# Side-chain replacements in a nanobody against a CENP-V/GFA domain-containing protein

The starting design was a 118-residue nanobody (VHH) modelled against a CENP-V/GFA domain-containing protein from Pseudomonadota.

Target sequence: MTRTGGCRCGAVRYTLSAEPVATRLCWCRDCQYWALGNAAVNIMVPRAAVTVQGEPRRWESLADSGNHMCRSFCGQCGTQVFSEALENTRHMVIRVGTLDDATGIAPTVVIWTDSAPSWAYIDPALKAFPRQPG

Starting binder sequence: EVQLVESGGGLVQPGGSLTLSCAASGFFEGMYEMAWYRQAPGKKRELVAGIDIDGDIDYMDSVKGRFTISRDNAKNSVYLQMNSLRAEDTAVYYCAAILAEFLEDLYWGQGTLVTVSS

The predicted pose of the binder on its target:
């Protein structure tokens, strides 16, 4: 099954030709920056299944893990589209809000709940992790 | 606490062999990909070999035919058989893993030194 998506203005588009390996709600502080203060919904997908049209801008940072993180976003409209650890040569993350049709995409796990603000609803049916294990 | 513990490094002559082992402990759910990376002094850490949850394997070009990655899911362990070792294989070798719950970020072991020298 092939899914499509992209940024809000259309300058960055992608196709995804595989089902997500994982779907997660994330309350880490970085995700709150990208999701306007809410949790982000992220899917992990094989890199080989993603074809990108357009040229997203990239922002790199060094994670506490020592990995070089790269966040890709549209330079025209600002939409956050991808996340990747550059050392991870097989998989990358797509922001679920950029999918044209997210039917059938649902998280079963919520992570970084210790970073969630007090008003956040954490669905008790989801398996929850307060932090990434050390 | 997730721990990745490498062992099997050491000093070996060119043309020799070593087997590296990496045992995972602490958090066992969701190990998705395990891999070996290496870092020589003054160089960037680079992927040597990886094996994902489906058993798909990648090797860097310079080690193909010489190194073999394997995994024992019952023991949460990954191995790197290194044959026909060369001076340029000298590096600290690191075990890495992805936990499926935490997506793209990698967990790292502390490393084991491999020195290939006469």
């Amino acid at each position: 099954m092939t899914r499509t998506g992209g940024c809000r203005c259309g300058a960055v588009r992608y196709t995804l030709s595989a089902e997500p390996v994982a779907t997660r709600l994330c309350w880490c502080r970085d995700c709150q920056y990208w999701a306007l203060g809410n949790a982000a919904v992220n899917i992990m997908v094989p890199r080989a299944a993603v074809t990108v049209q357009g040229e997203p801008r990239r922002w790199e940072s060094l994670a506490d893990s020592g990995n070089h993180m790269c966040r890709s976003f549209c330079g025209q409209c600002g939409t956050q589209v991808f996340s990747e650890a550059l050392e991870n040569t097989r998989h990358m993350v797509i922001r679920v809000g950029t999918l044209d049709d997210a039917t059938g995409i649902a998280p079963t796990v919520v992570i970084w709940t210790d970073s969630a603000p007090s008003w956040a609803y954490i669905d008790p049916a989801l398996k929850a992790f307060p932090r990434q294990p050390g | 606490e997730v721990q990745l513990v490498e062992s099997g490094g050491g000093l070996v002559q060119p043309g020799g062999s070593l087997t590296l082992s990496c045992a995972a402990s602490g958090f066992f759910e969701g190990m998705y990909e395990m891999a070996w990376y290496r870092q020589a002094p003054g160089k960037k850490r680079e992927l040597v070999a990886g094996i994902d949850i489906d058993g798909d394997i990648d090797y860097m070009d310079s080690v193909k035919g010489r190194f073999t990655i394997s995994r024992d899911n019952a023991k949460n362990s990954v191995y790197l058989q290194m044959n026909s070792l060369r001076a340029e294989d000298t590096a600290v070798y690191y075990c890495a893993a992805i936990l499926a719950e935490f997506l793209e970020d990698l967990y790292w072991g502390q490393g084991t030194l491999v020195t290939v020298s006469s």

Residues are numbered sequentially along each chain, not by an antibody scheme, and belong to the binder unless assigned to the target. CDR3 supplied most of the interface, lying across target strands and reaching the C-terminal tail around target Pro133. CDR1 met target Met44, His91 and Lys127, CDR2 aspartates engaged target Arg90, and framework Tyr37 and Trp108 contacted target Glu87.

All structures and binding changes were computed predictions, not measurements. Each variant was built on, and compared with, the best design up to that point, called the baseline.

## p.Glu33Asp + p.Glu101Tyr

With p.Glu33Asp + p.Glu101Tyr, the complex was predicted to be more stable. In CDR1, Glu33 had only grazed the target, whereas the shorter Asp33 formed a salt bridge with target Arg90 and rested against target His91. In CDR3, Tyr101 kept the contact with target Phe129, added target Val109 and took over from Ala100 a backbone hydrogen bond to target Arg24. A better-placed charge and a ring suited to a hydrophobic patch were both plausible causes. The pair entered the baseline.

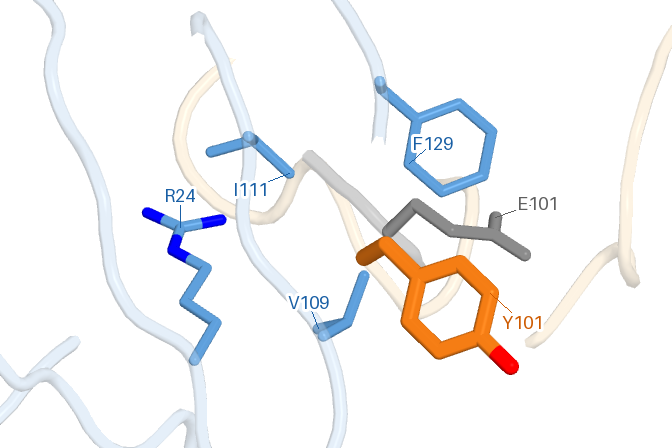
The p.Glu101Tyr replacement, old side chain in gray and new in orange, with target Arg24, Val109, Ile111 and Phe129 in blue. Throughout, dashed lines are the polar contacts of just the one model drawn; the text goes by what most predictions agree on, which may be fewer bonds.

## p.Glu29Gln + p.Leu106Arg

The predicted consequence of p.Glu29Gln + p.Leu106Arg was a large loss in complex formation. Glu29 in CDR1 had formed a salt bridge with target Lys127, and Leu106 in CDR3 had lain against target Glu87 and Asn88. The variant could not be placed reliably and was dropped. Losing either the charge pair or the leucine packing may have been responsible.

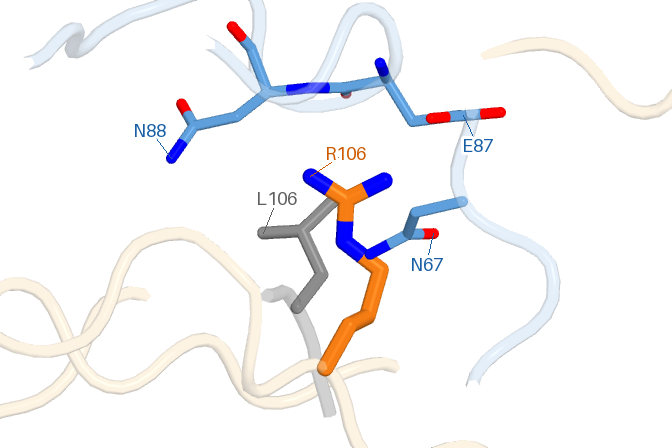
The p.Leu106Arg replacement with target Asn67, Glu87 and Asn88.

## p.Asp105Asn

The p.Asp105Asn variant was predicted to engage the target about as strongly as the baseline did. Asp105 in CDR3 had hydrogen-bonded to target Ser65 and Asn67; the neutral amide bonded to target Gln132 instead. Neighbouring Glu104 gained a backbone bond to target Asn67 but lost its bond to target Ser83. The exchanges apparently balanced, and Asp105 was retained.

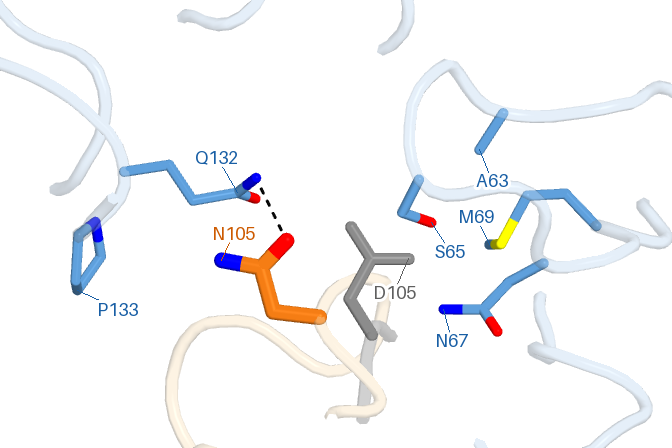
Binder p.Asp105Asn among target Ser65, Asn67, Met69 and Gln132.

## p.Ala100Pro + p.Tyr101Phe

Against the baseline, p.Ala100Pro + p.Tyr101Phe was far weaker in predicted binding. Ala100 had made no consistent contact, while Tyr101 had touched target Val109 and Phe129 and made a backbone bond to target Arg24. No dependable arrangement emerged, and the pair was discarded. Proline may have distorted CDR3, although loss of the tyrosine hydroxyl could also have mattered.

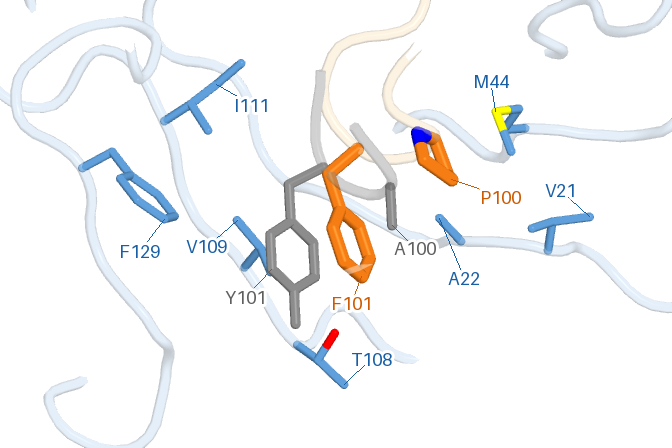
Binder p.Ala100Pro + p.Tyr101Phe with target Val21, Met44, Val109 and Phe129.

## p.Leu99Arg

For predicted binding, p.Leu99Arg was harmful. Leu99 in CDR3 had rested on target Pro133, and with arginine the binder's position became uncertain. A long, charged side chain was probably a poor partner for the nonpolar proline ring. Leucine was kept.

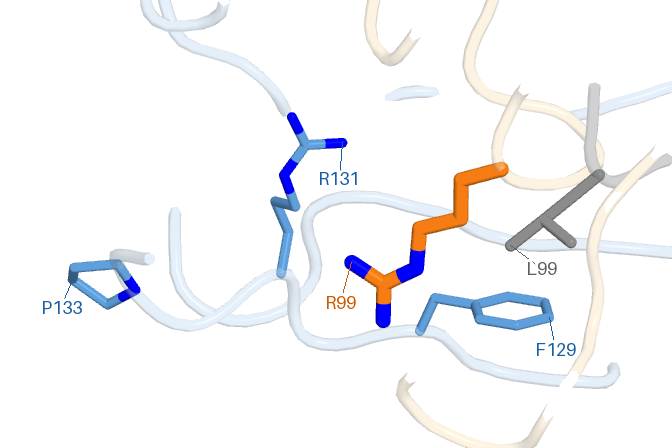
The p.Leu99Arg replacement beside target Phe129, Arg131 and Pro133.

## p.Ala100Leu + p.Asp105Asn

What p.Ala100Leu + p.Asp105Asn produced was essentially unaltered predicted binding. Despite its greater bulk, Leu100 only brushed target Val21 and Met44. Asn105 kept the hydrogen bond to target Ser65 and traded target Asn67 for Gln132. Leu103 gained contacts with target Asn88 and His91, while Glu104 lost its bond to target Ser83 and its packing against target Val93. CDR3 seemed merely to redistribute its contacts, and the baseline stood.

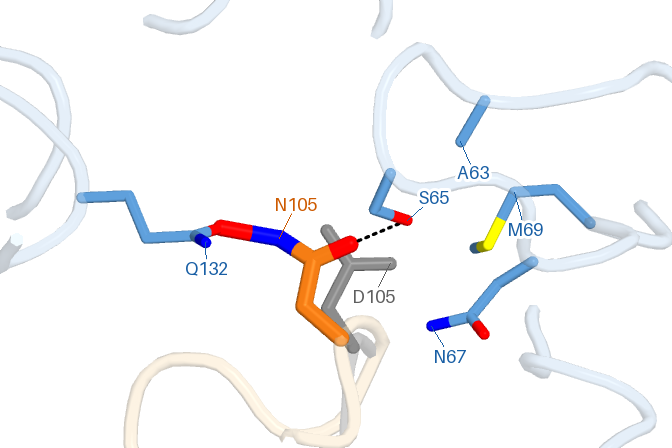
The p.Asp105Asn member of the pair with target Ser65, Asn67 and Gln132.

## p.Gly30Ile

When the binder acquired p.Gly30Ile, the modelled complex was about as stable as before. Neither residue made a lasting target contact from this CDR1 position, so the added hydrophobic surface presumably had nothing to bury against. It was not adopted.

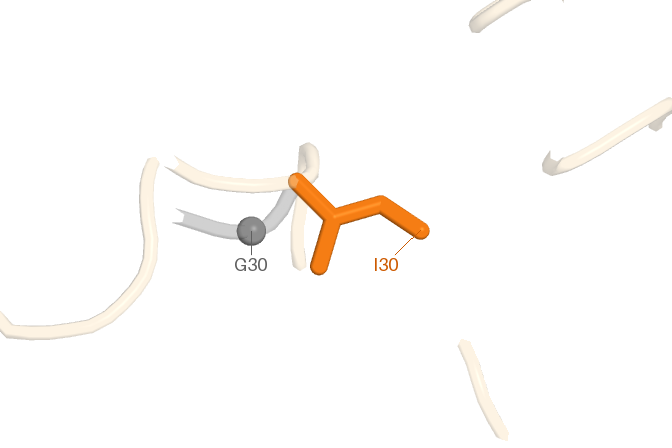
The p.Gly30Ile replacement, with no target residue near enough to be drawn.

## p.Gly50Lys

The p.Gly50Lys replacement brought a large predicted loss in complex formation. Gly50 in CDR2 had been in marginal contact with target Arg90, and the lysine variant had no well-defined binding mode. Lysine probably crowded the site and set a positive charge beside another. Glycine remained.

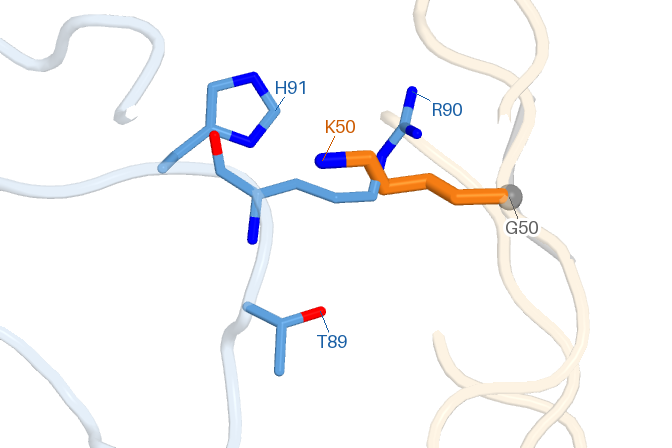
The p.Gly50Lys variant laid onto the earlier design's pose, with target Thr89, Arg90 and His91.

## p.Tyr32Asp + p.Tyr101Thr

The p.Tyr32Asp + p.Tyr101Thr variant was computed to engage the target less strongly than the baseline did. Tyr32 in CDR1 had covered target Val21, Met44 and His91, and Tyr101 had covered target Val109 and Phe129. Small polar side chains were unlikely to replace rings on these largely nonpolar surfaces, but the new contacts were unresolved and the two effects inseparable. Both tyrosines stayed.

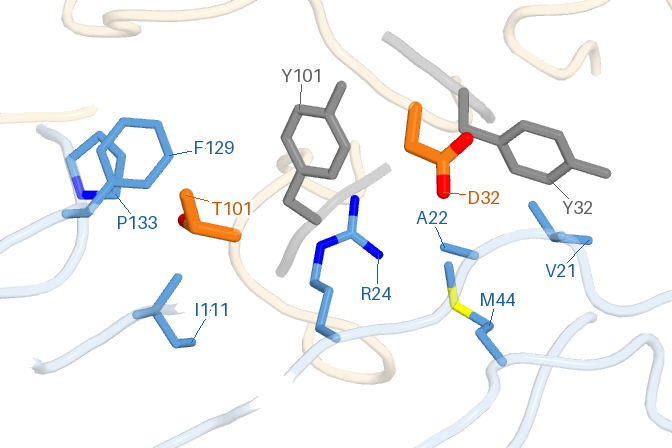
Binder p.Tyr32Asp + p.Tyr101Thr with target Val21, Arg24, Met44 and Phe129.

## p.Asp58Tyr

Relative to the baseline, predicted binding with p.Asp58Tyr was much weaker. Asp58 in CDR2 had formed a salt bridge with target Arg90, which a bulky neutral ring could not reproduce. The variant lacked a credible pose and was set aside. The result suggested that this charge pair mattered even with Asp33 present.

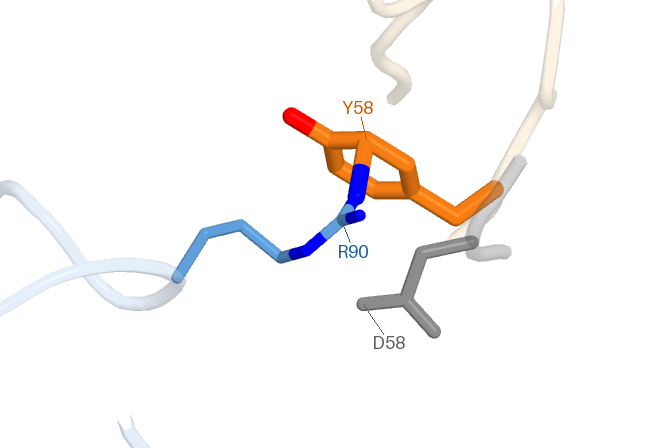
The p.Asp58Tyr replacement beside target Arg90.

## p.Tyr101Arg + p.Phe102Ile

For modelled binding, p.Tyr101Arg + p.Phe102Ile was severely harmful. Tyr101 had lain against target Val109 and Phe129, and Phe102 against target Ile111, Phe129 and the tail from Arg131 to Pro133. Removing both rings while adding a charge near target Arg24 may have undone this packing, though no trustworthy structure was available to show it. Neither replacement was kept.

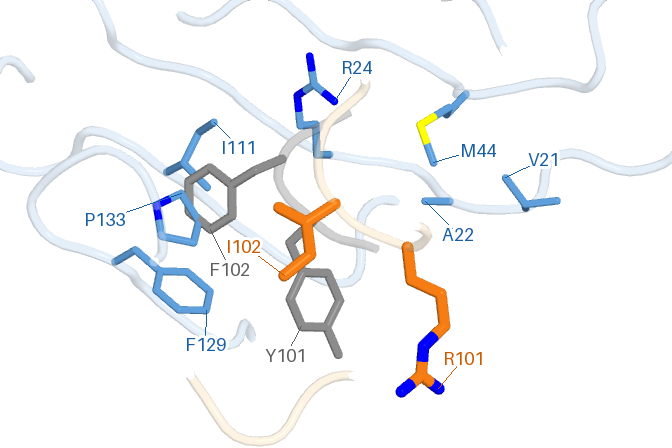
Binder p.Tyr101Arg + p.Phe102Ile with target Arg24, Ile111, Phe129 and Pro133.

## p.Ile98Glu + p.Tyr107Val

The CDR3 pair p.Ile98Glu + p.Tyr107Val produced weaker predicted binding. Glu98 hydrogen-bonded to target Asn88 and His91, which Ile98 had only skimmed along with target Met44. Val107 gave up the tyrosine's bonds to target Gln132 and the backbone of target Pro133, and Tyr32 lost its packing against target Val21 and His91. The new bonds may not have repaid the cost of burying a carboxylate, but that replacement was not isolated. The baseline was unchanged.

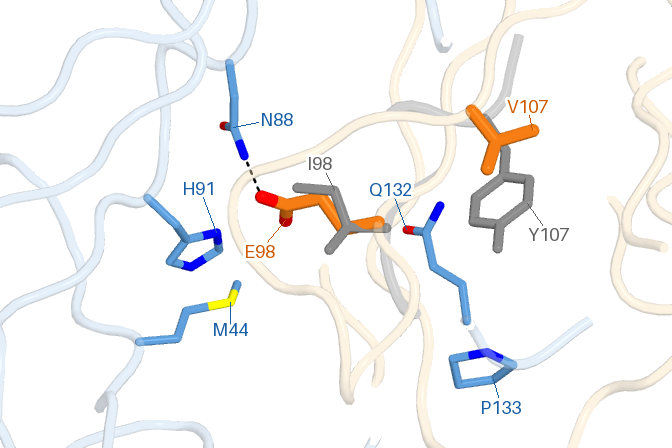
Binder p.Ile98Glu + p.Tyr107Val with target Met44, Asn88, His91, Gln132 and Pro133.

## p.Ile51Pro + p.Tyr107Val

With p.Ile51Pro + p.Tyr107Val, the complex was expected to be far less stable. Ile51 in CDR2 had scarcely reached target Arg90, while Tyr107 had bonded to the target's tail. The variant could not be positioned with confidence and was rejected. Proline, which lacks a backbone hydrogen-bond donor, may have disrupted the strand supporting CDR2, in addition to any effect of the valine.

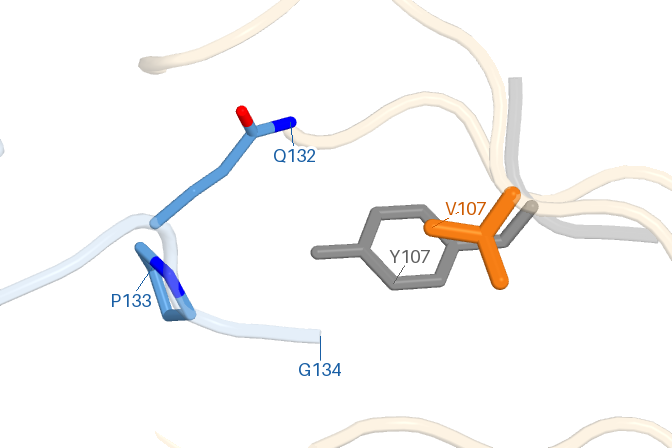
The p.Tyr107Val replacement with target Gln132, Pro133 and Gly134.

## p.Tyr107His

The predicted consequence of p.Tyr107His was a large gain in complex formation. His107 made no persistent target contact, so the tyrosine's bonds to target Gln132 and Pro133 were evidently dispensable. Leu99 also left target Pro133. Elsewhere, framework Tyr37 gained hydrogen bonds to the side chain and backbone of target Thr89, and Tyr32 exchanged target Val21 and His91 for Ala22. The local contacts did not explain the gain; the smaller ring may have let the binder settle differently. His107 joined the baseline.

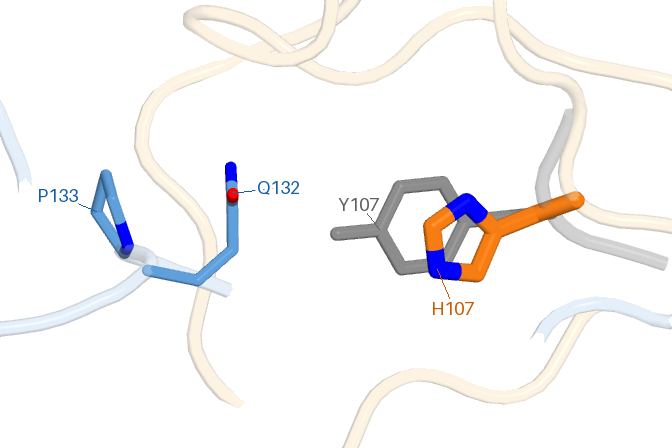
The p.Tyr107His replacement with target Gln132 and Pro133.

## p.Asp52Glu + p.Ile53Leu

The p.Asp52Glu + p.Ile53Leu variant was predicted to engage the target far less strongly than the baseline did. Both original CDR2 residues had made only glancing contacts. Glu52 gained a salt bridge with target Arg90 and a hydrogen bond to target His91, while Leu53 lost touch with target Val21. However, Asp33 no longer packed against target Arg90, Tyr32 left target Ala22, and Tyr101 lost a backbone bond to target Gln132. The longer acid may have displaced more useful interactions, although leucine could have contributed. Neither was carried forward.

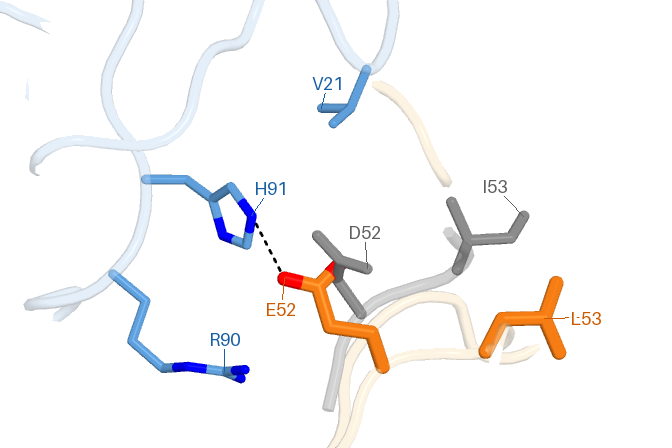
Binder p.Asp52Glu + p.Ile53Leu with target Val21, Arg90 and His91.

## p.Asp105Asn in the His107 background

Compared with the baseline, p.Asp105Asn was far weaker in predicted binding. Asp105 had still been bonded to target Ser65 and Asn67, but this time the asparagine variant gave no reliable complex. Its earlier tolerance had involved a switch toward target Gln132, an option that perhaps depended on the arrangement with Tyr107. Aspartate was retained.

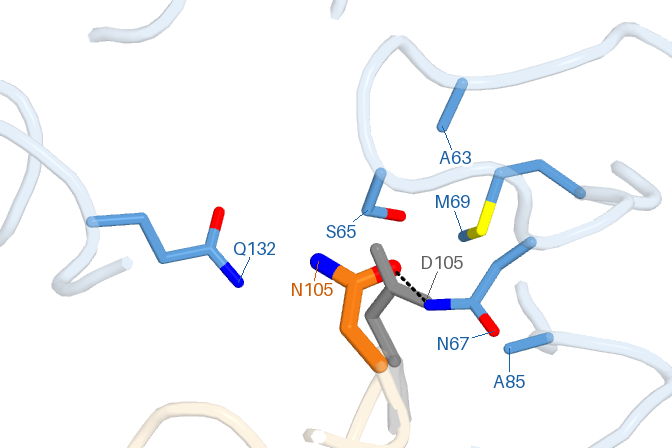
Binder p.Asp105Asn with target Ser65, Asn67, Ala85 and Gln132.

## Final design: p.Glu33Asp + p.Glu101Tyr + p.Tyr107His

The best design overall carried these three replacements and was predicted to bind far better than the starting design, through a confidently modelled interface.

Final binder sequence: EVQLVESGGGLVQPGGSLTLSCAASGFFEGMYDMAWYRQAPGKKRELVAGIDIDGDIDYMDSVKGRFTISRDNAKNSVYLQMNSLRAEDTAVYYCAAILAYFLEDLHWGQGTLVTVSS

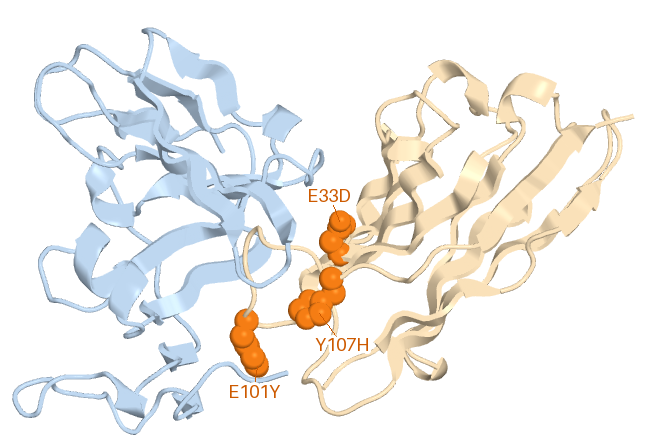
The whole final complex, with the target in pale blue, the binder in pale orange and side chains differing from the start as orange spheres.

## What the predictions favoured

The predictions favoured an interface carried by CDR3. Aromatic residues at 101 and 102 covered target Val109, Phe129 and the tail, while aliphatic Ile98 and Leu103 met target Met44. Acidic Glu104 and Asp105 bonded to target Ser83, Ser65 and Asn67, and Leu106 lay against target Glu87 and Asn88. Tyr32, Tyr37 and Trp108 added aromatic packing and hydrogen bonds, and Glu29 paired with target Lys127. Several of these roles rested on modelled contacts or paired replacements alone.

Around target Arg90, the preferred arrangement was short acids at 33 and 58 with glycine at 50. At 107, histidine was strongly favoured over tyrosine despite making less contact, whereas extra hydrophobic bulk at 30 or 100 brought no evident benefit.

The predictions argued against positive charge at 50 or 99, tyrosine at 58 and, once His107 was present, asparagine at 105. They also disfavoured pairs that introduced proline into a CDR, removed rings at 32, 101 or 102, or won new polar bonds at the expense of existing packing.